# Fitting a nanobody to an FtsK gamma domain-containing protein

A phenylalanine sits on a loop of the target, an FtsK gamma domain-containing protein from Actinomycetes, and the framework of a 122-residue nanobody gathers around it. The nanobody's three binding loops, CDR1 to CDR3, reach other parts of the surface. Every structure and binding change here is computed by a prediction model rather than measured.

Target sequence: MPDLITDDPDLNLAIRLVAEAQLGSPSFLARRMKIPFAAGVHFLDEMERRGIVGPADGSRARDVYVQVCAQCGRVGRRGFKTYPPGDFGGPALTVCASNTACRKRWPKRPDDEAGS

Starting binder: QVQLQESGGGLVQAGGSLRLSCAASGNTFSISIMGWYRQAPGKEREFVASIIRSGTTNYADSVKGRFTISRDNAKNTVYLQMNSLKPEDTAVYYCAVLLLPYSDGDRLYTYWGQGTQVTVSS

Here is the predicted structure of the unmutated complex.
């Protein structure tokens, strides 16, 4: 399985942005990362080599094969659930399928003295 | 266990601006999404804007380019900057937060503010 965390922090940011938006678009990355369009294409080509997005398809956004948890930030191919928009609209919400596993990644409160 | 305090509504002329605030208190670690909805008289409540923990935003098409949602993590406060206001933006604006339960349940909880009136005169 290709690694979803790389040595390139800019590629890691691009992966997270694409996964959050579910939008494999060079113009989207260019706007969000404030980079040239060609650099956005380069990131998507690299994501394709890693199995994160699909191939270029004319001007259409590429398929995205990974998701990110809106709660804990985990990026992965599996282990997610999606809640549809609520009764009054809004975006769908994707989170880890396991709340127990997700909670291990949540921010912690500062320790108090008792720890009890 | 989240409480919401809204402010910033009022009367403004078309073309004007307002900034809504919503402060969340209580156990905010479980908040997945914060957002704004609105309800005009005789209409159903509708989505306006949302922001997730990482800062990614979503907007209703009717407000895109005019409204900006932002979040101050130090104050646990979400803001809605409303520019180029139109009479059709007149509504009660509700802050909403969506929480994952701490325990192993699949149920989401939505907490709503009491609403703040925004009136845009022509």
């Amino acid at each position: 399985m290709p690694d979803l965390i790389t040595d390139d922090p800019d590629l890691n940011l691009a992966i997270r942005l694409v996964a959050e938006a579910q939008l494999g678009s060079p113009s989207f990355l260019a706007r969000r990362m404030k980079i040239p369009f060609a650099a956005g294409v380069h990131f998507l080509d690299e994501m394709e080599r890693r199995g994160i997005v699909g191939p270029a398809d004319g001007s259409r956004a590429r398929d995205v094969y990974v998701q990110v948890c809106a709660q804990c930030g985990r990026v992965g191919r599996r282990g997610f659930k999606t809640y549809p928009p609520g009764d009054f609209g809004g975006p769908a919400l994707t989170v880890c399928a396991s709340n127990t596993a997700c909670r291990k990644r949540w921010p912690k409160r500062p320790d108090d003295e008792a720890g009890s | 266990q989240v409480q919401l305090q809204e402010s910033g509504g009022g009367l403004v002329q078309a073309g004007g601006s307002l900034r809504l605030s919503c402060a969340a208190s209580g156990n905010t670690f479980s908040i997945s999404i914060m957002g704004w909805y609105r309800q005009a008289p005789g209409k159903e409540r509708e989505f306006v804007a949302s922001i997730i923990r990482s800062g990614t935003t979503n907007y209703a098409d009717s407000v895109k380019g005019r409204f900006t949602i932002s979040r101050d993590n130090a104050k646990n406060t979400v803001y809605l900057q409303m520019n180029s206001l139109k009479p059709e933006d007149t509504a009660v604006y509700y802050c909403a937060v969506l929480l994952l339960p701490y325990s192993d349940g699949d149920r989401l909880y939505t907490y709503w503010g009491q609403g703040t009136q925004v009136t845009v005169s022509s």

That phenylalanine is target F88, held by binder Y37, R45, F47 and W112. Each round alters the running best, initially this starting binder.

## F29D/Y102R

Does F29D/Y102R leave binding unchanged? No, predicted binding falls sharply. Binder F29 had rested on target R109, and Y102 on target R103 and W106. Trading both rings for charges may remove useful packing, but the model cannot place this variant reliably, and neither substitution can be singled out.

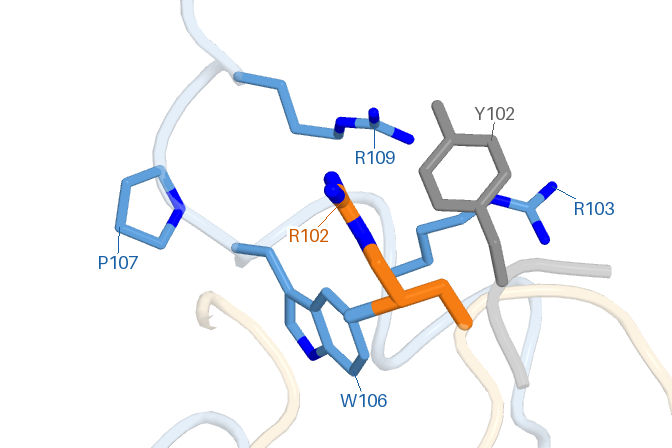
Y102R near target R103, W106, P107 and R109, with the old side chain gray, the new one orange and target residues blue. These views use one predicted model apiece and draw its polar contacts as dashes; some don't hold up in repeat predictions, and the text doesn't count them.

## L100R

If we swap in L100R, does the binder hold on any differently? Not really; the prediction is about the same. The CDR3 leucine lay against target Q71, V95 and W106. Arginine keeps V95, meets N99 and hydrogen-bonds to the target backbone at C96 and A97, perhaps offsetting contacts lost along CDR3.

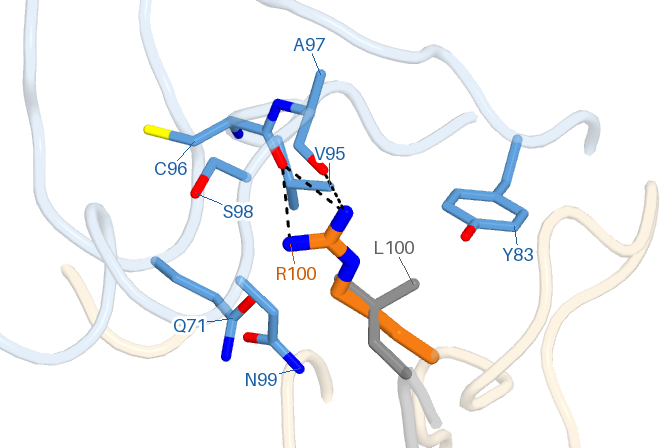
L100R among target Q71, Y83 and V95 through N99, with the old binder overlaid on the new pose.

## S50E/S54G/D104E

Say we engineer in S50E/S54G/D104E: gain, loss, or no real change? A predicted loss. Binder E50 meets target P91, and E104 hydrogen-bonds to target S98 instead of the T100 backbone. Glycine at 54 gives up a hydrogen bond to target E20, one possible cause among these simultaneous changes.

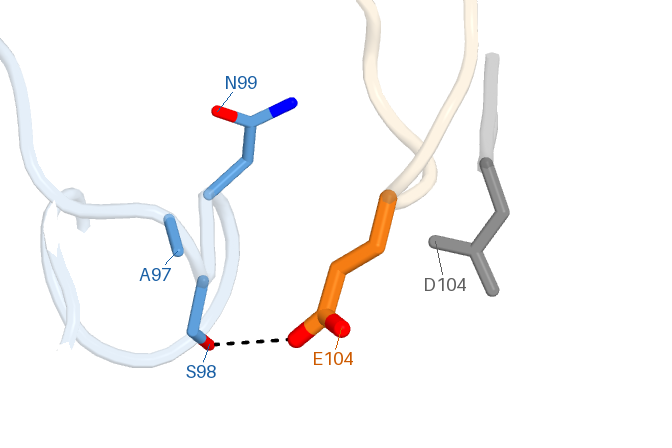
D104E beside target A97, S98 and N99, with the old binder overlaid on the new pose.

## N27G

Is N27G enhancing, neutral, or detrimental for affinity? Neutral, the model predicts. Neither residue at this CDR1 position keeps a steady contact, and binder F29 slips off target R109 at no apparent cost.

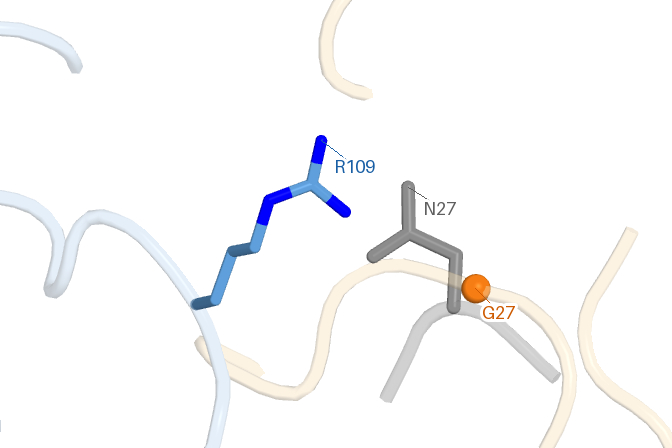
N27G with target R109.

## F29Y/S50A

What is the predicted consequence of F29Y/S50A? None. Tyrosine lies on target R109 as phenylalanine did, preserving a ring against arginine. Alanine at 50 settles on target P91, which serine only grazed.

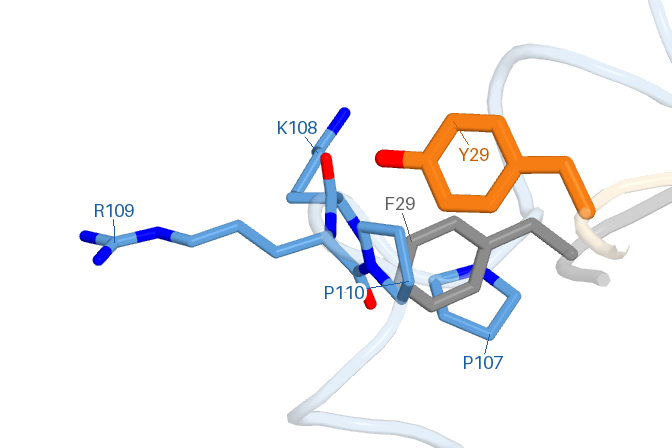
F29Y beside target P107, K108, R109 and P110.

## G105L

Does G105L leave binding unchanged? Yes, the prediction is essentially unchanged. The CDR3 glycine brushed target K81, and leucine finds no lasting partner for its greasy side chain. The starting binder remains the running best.

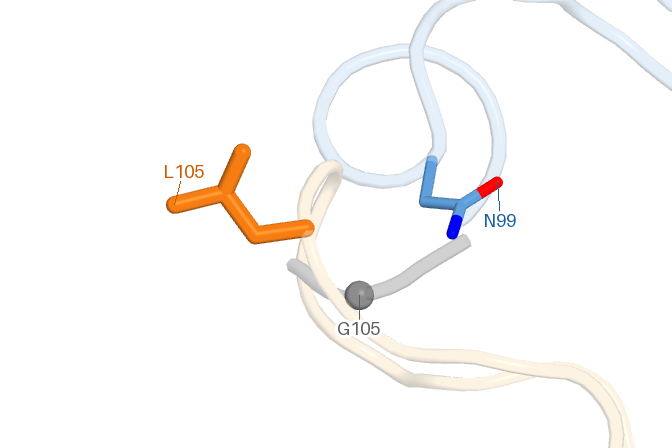
G105L with target N99.

## I33P/L108P

If we swap in I33P/L108P, does the hold change? Yes, the binder is predicted to hold on better, and this becomes the running best. In CDR1, I33 only grazed target P91, whereas P33 rests on target L93. In CDR3, P108 keeps leucine's contact with target Y83 but leaves L93.

The pose shifts, bringing binder I31 onto target Q71 and W106 while binder S32 loses its hydrogen bond to Q71. Proline restricts the backbone and may steady these loops, though the credit belongs to the pair.

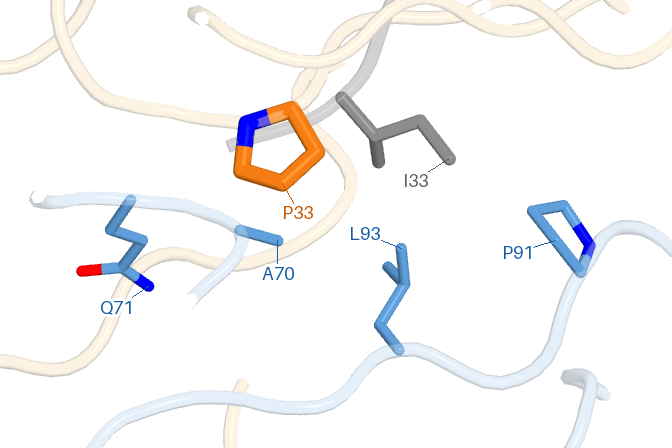
I33P among target A70, Q71, P91 and L93.

## N27L/S50V

Say we add N27L/S50V: gain, loss, or no real change? No real change is predicted. Leucine skims target R109 as asparagine did, and valine takes over serine's contact with target P91. The extra hydrophobic surface finds no new partner.

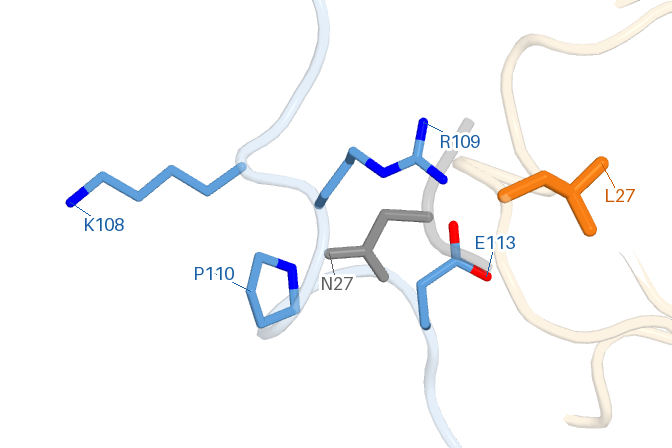
N27L near target K108, R109, P110 and E113.

## S50Y/R53Y/N58V

How would you classify S50Y/R53Y/N58V: enhancing, neutral, or detrimental? Detrimental to predicted affinity. In CDR2, Y50 and Y53 retain contacts with target P91 and P107 respectively, and V58 sits more firmly on P91 than asparagine did. The pose shifts and CDR3 gains contacts, so the contacts alone do not explain the decline.

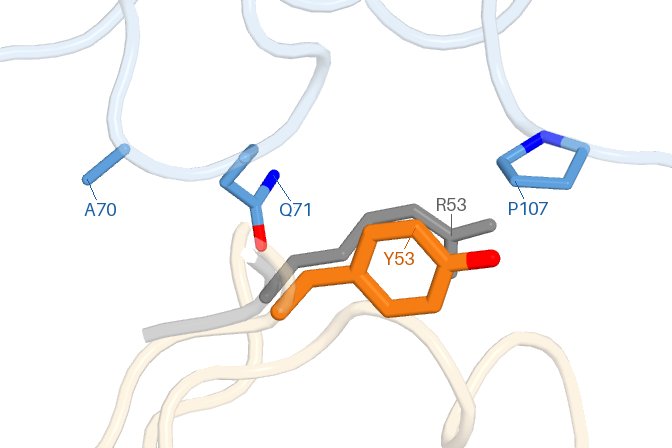
R53Y near target A70, Q71 and P107.

## S54F

What verdict describes the predicted effect of S54F? Improvement. The CDR2 serine hydrogen-bonded to target R16 and E20. Phenylalanine spreads across those helix residues and target strand residues V68 and G73, while its backbone bonds to target E20 and R32.

The pose shifts too: binder R53 engages target E20, A70 and Q71, and binder I31 leaves Q71 and W106. Charged side chains have hydrocarbon stems, so the ring plausibly covers a patch too broad for serine. S54F joins the running best.

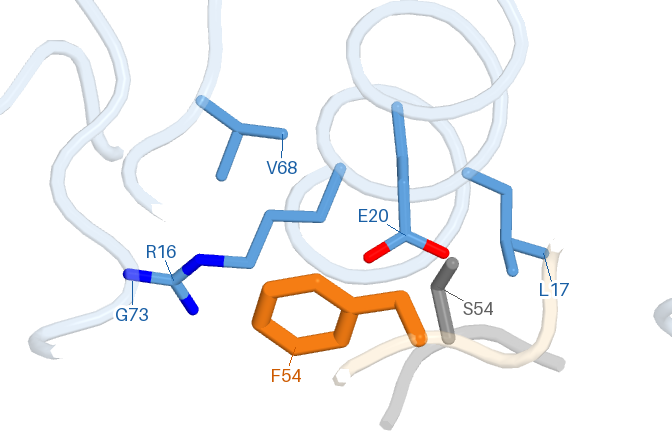
S54F among target R16, L17, E20, V68 and G73, with the old binder overlaid on the new pose.

## L98I/L99F/G105N

Does L98I/L99F/G105N leave binding unchanged? Yes, predicted binding stays about level. Binder position 98 moves from target P91 to L93, position 99 exchanges target A70, Q71 and L93 for W106, and N105 has no stable partner. CDR3 seems to trade one set of packing contacts for a comparable one.

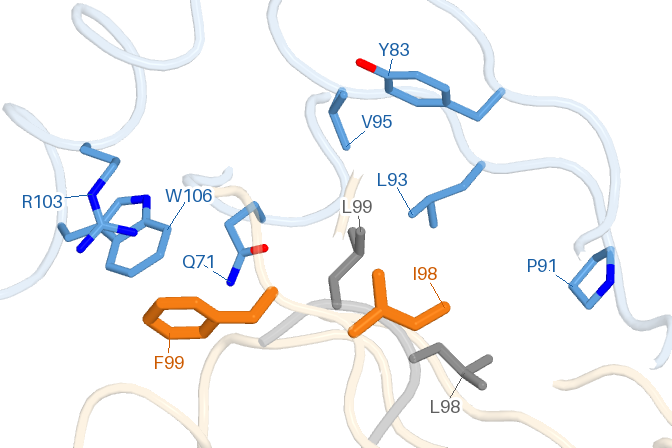
L99F and L98I among target Q71, Y83, P91, L93, V95, R103 and W106.

## Y109K

If we swap in Y109K, does the binder hold on any differently? Yes, its predicted hold weakens. Neither residue steadily touches the target, so direct contacts offer no explanation. The tyrosine might instead support the shape of CDR3.

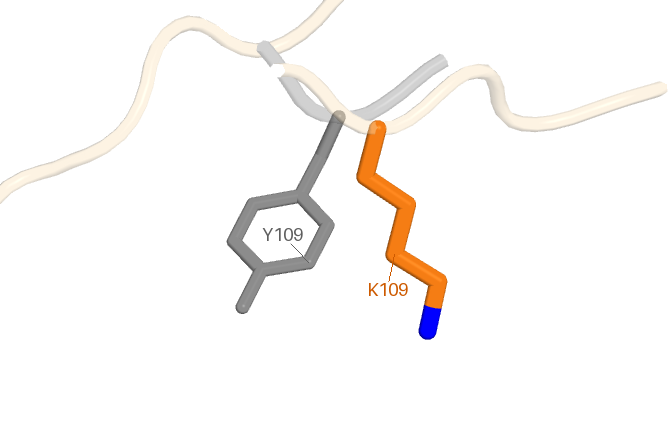
Y109K, with no target residue close enough to draw.

## P101F/Y102P/S103D

Say we build in P101F/Y102P/S103D: gain, loss, or no real change? A predicted gain, and all three enter the running best. Binder P101 only brushed target Q71 and W106, whereas F101 lies against target Q71 and Y83. Position 102 gives up its packing on W106, but the backbones of F101 and P102 both hydrogen-bond to target R103.

The relocated ring and proline may fit this stretch of CDR3 more closely to the surface. Binder D103 only grazes target R103, giving little reason to credit a salt bridge.

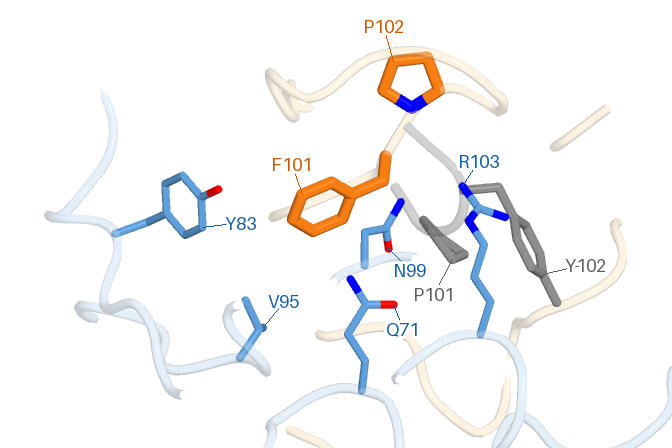
P101F and Y102P near target Q71, Y83, V95, N99 and R103, with the old binder overlaid on the new pose.

## N27T/I31H/R53S

Is N27T/I31H/R53S enhancing, neutral, or detrimental? Detrimental, by prediction. Position 27 loses its packing on target R109, while H31 keeps the contacts with target Q71, W106 and P107 that isoleucine has in the running best. S53 bonds to the target backbone at A70 and Q71, but binder residues 53 through 55 lose their backbone hydrogen bonds to target E20, and F54 its bond to target R32. That disrupted network is a plausible cause.

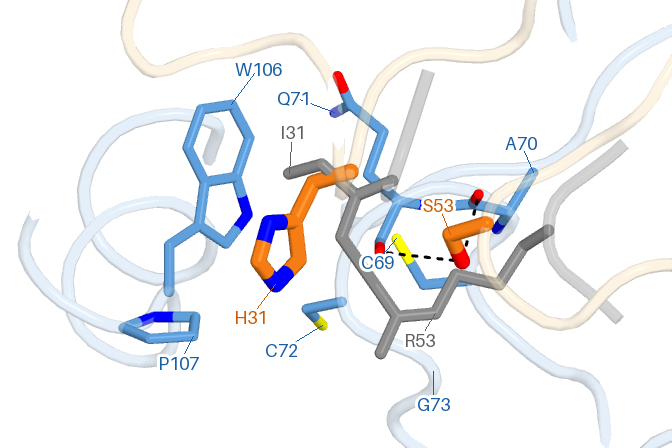
R53S and I31H near target C69 through G73, W106 and P107.

## T28I

What effect is T28I predicted to have? None. Threonine and isoleucine both lean on target W106 from CDR1, suggesting that either branched side chain serves, with or without a hydroxyl.

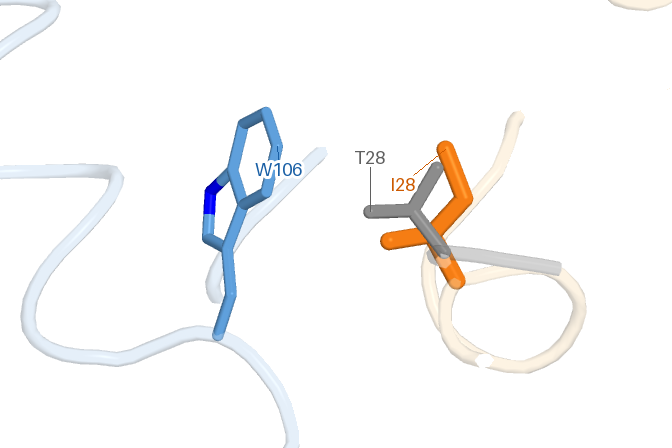
T28I beside target W106.

## I52L/P102D

Does I52L/P102D leave binding unchanged? Yes, the prediction hardly moves. Leucine at 52 keeps target E20 but loses L93, and aspartate at 102 loses proline's backbone bond to target R103. Binder L99 picks up target V95, which may compensate.

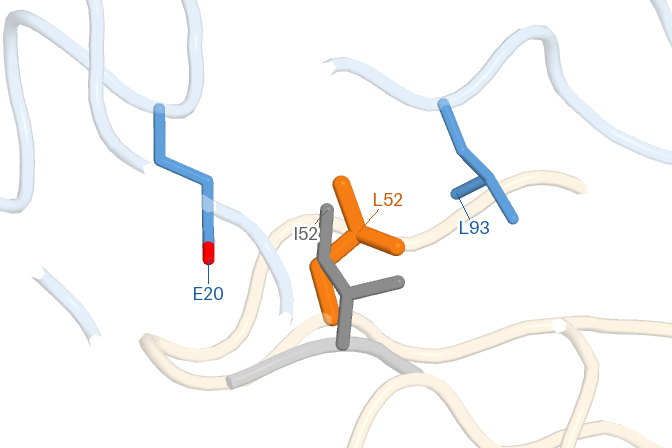
I52L near target E20 and L93.

## D103T

If we swap in D103T, is the hold any different? Not really; it is predicted to be much as before. Both residues merely skim target R103, so the negative charge appears dispensable.

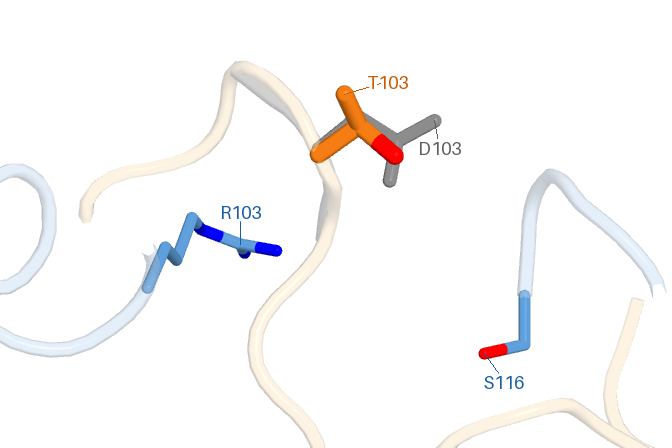
D103T near target R103 and S116.

## What this target wants from a binder

The best design overall carries I33P/S54F/P101F/Y102P/S103D/L108P. It is predicted to bind far better than the start, with a confidently modelled interface.

Final binder: QVQLQESGGGLVQAGGSLRLSCAASGNTFSISPMGWYRQAPGKEREFVASIIRFGTTNYADSVKGRFTISRDNAKNTVYLQMNSLKPEDTAVYYCAVLLLFPDDGDRPYTYWGQGTQVTVSS

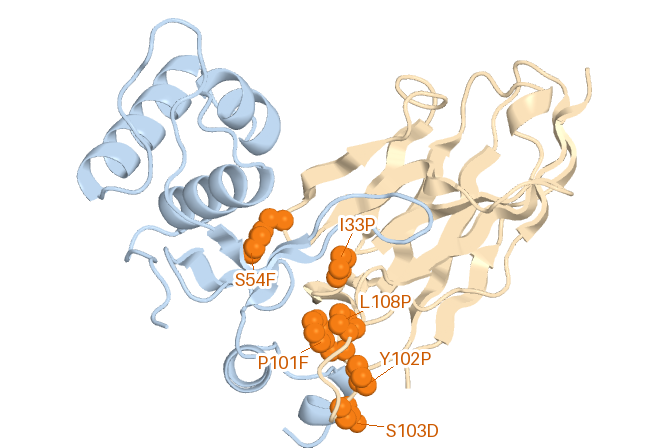
The final complex, with the target pale blue, the binder pale orange and side chains that differ from the start as orange spheres.

The predictions favor a binder whose framework Y37, R45, F47 and W112 cradle target F88. In CDR2, they favor phenylalanine at 54 against target R16, E20, V68 and G73, the only gain traced to a single substitution, with the backbone of binder residues 53 through 56 bonding to E20.

They also favor prolines at 33 and 108 together, against target L93 and Y83. In CDR3, the favored combination puts a ring at 101 on target Q71 and Y83 and offers backbone hydrogen bonds to target R103. Binder positions 28, 103 and 105 tolerate the alternatives tried, and small side chains suffice at 50.

The predictions disfavor lysine at 109 and charges replacing the starting rings at 29 and 102 together. They also disfavor the combinations that strip CDR2's hydrogen bonds to target E20 or put tyrosines at 50 and 53 alongside valine at 58.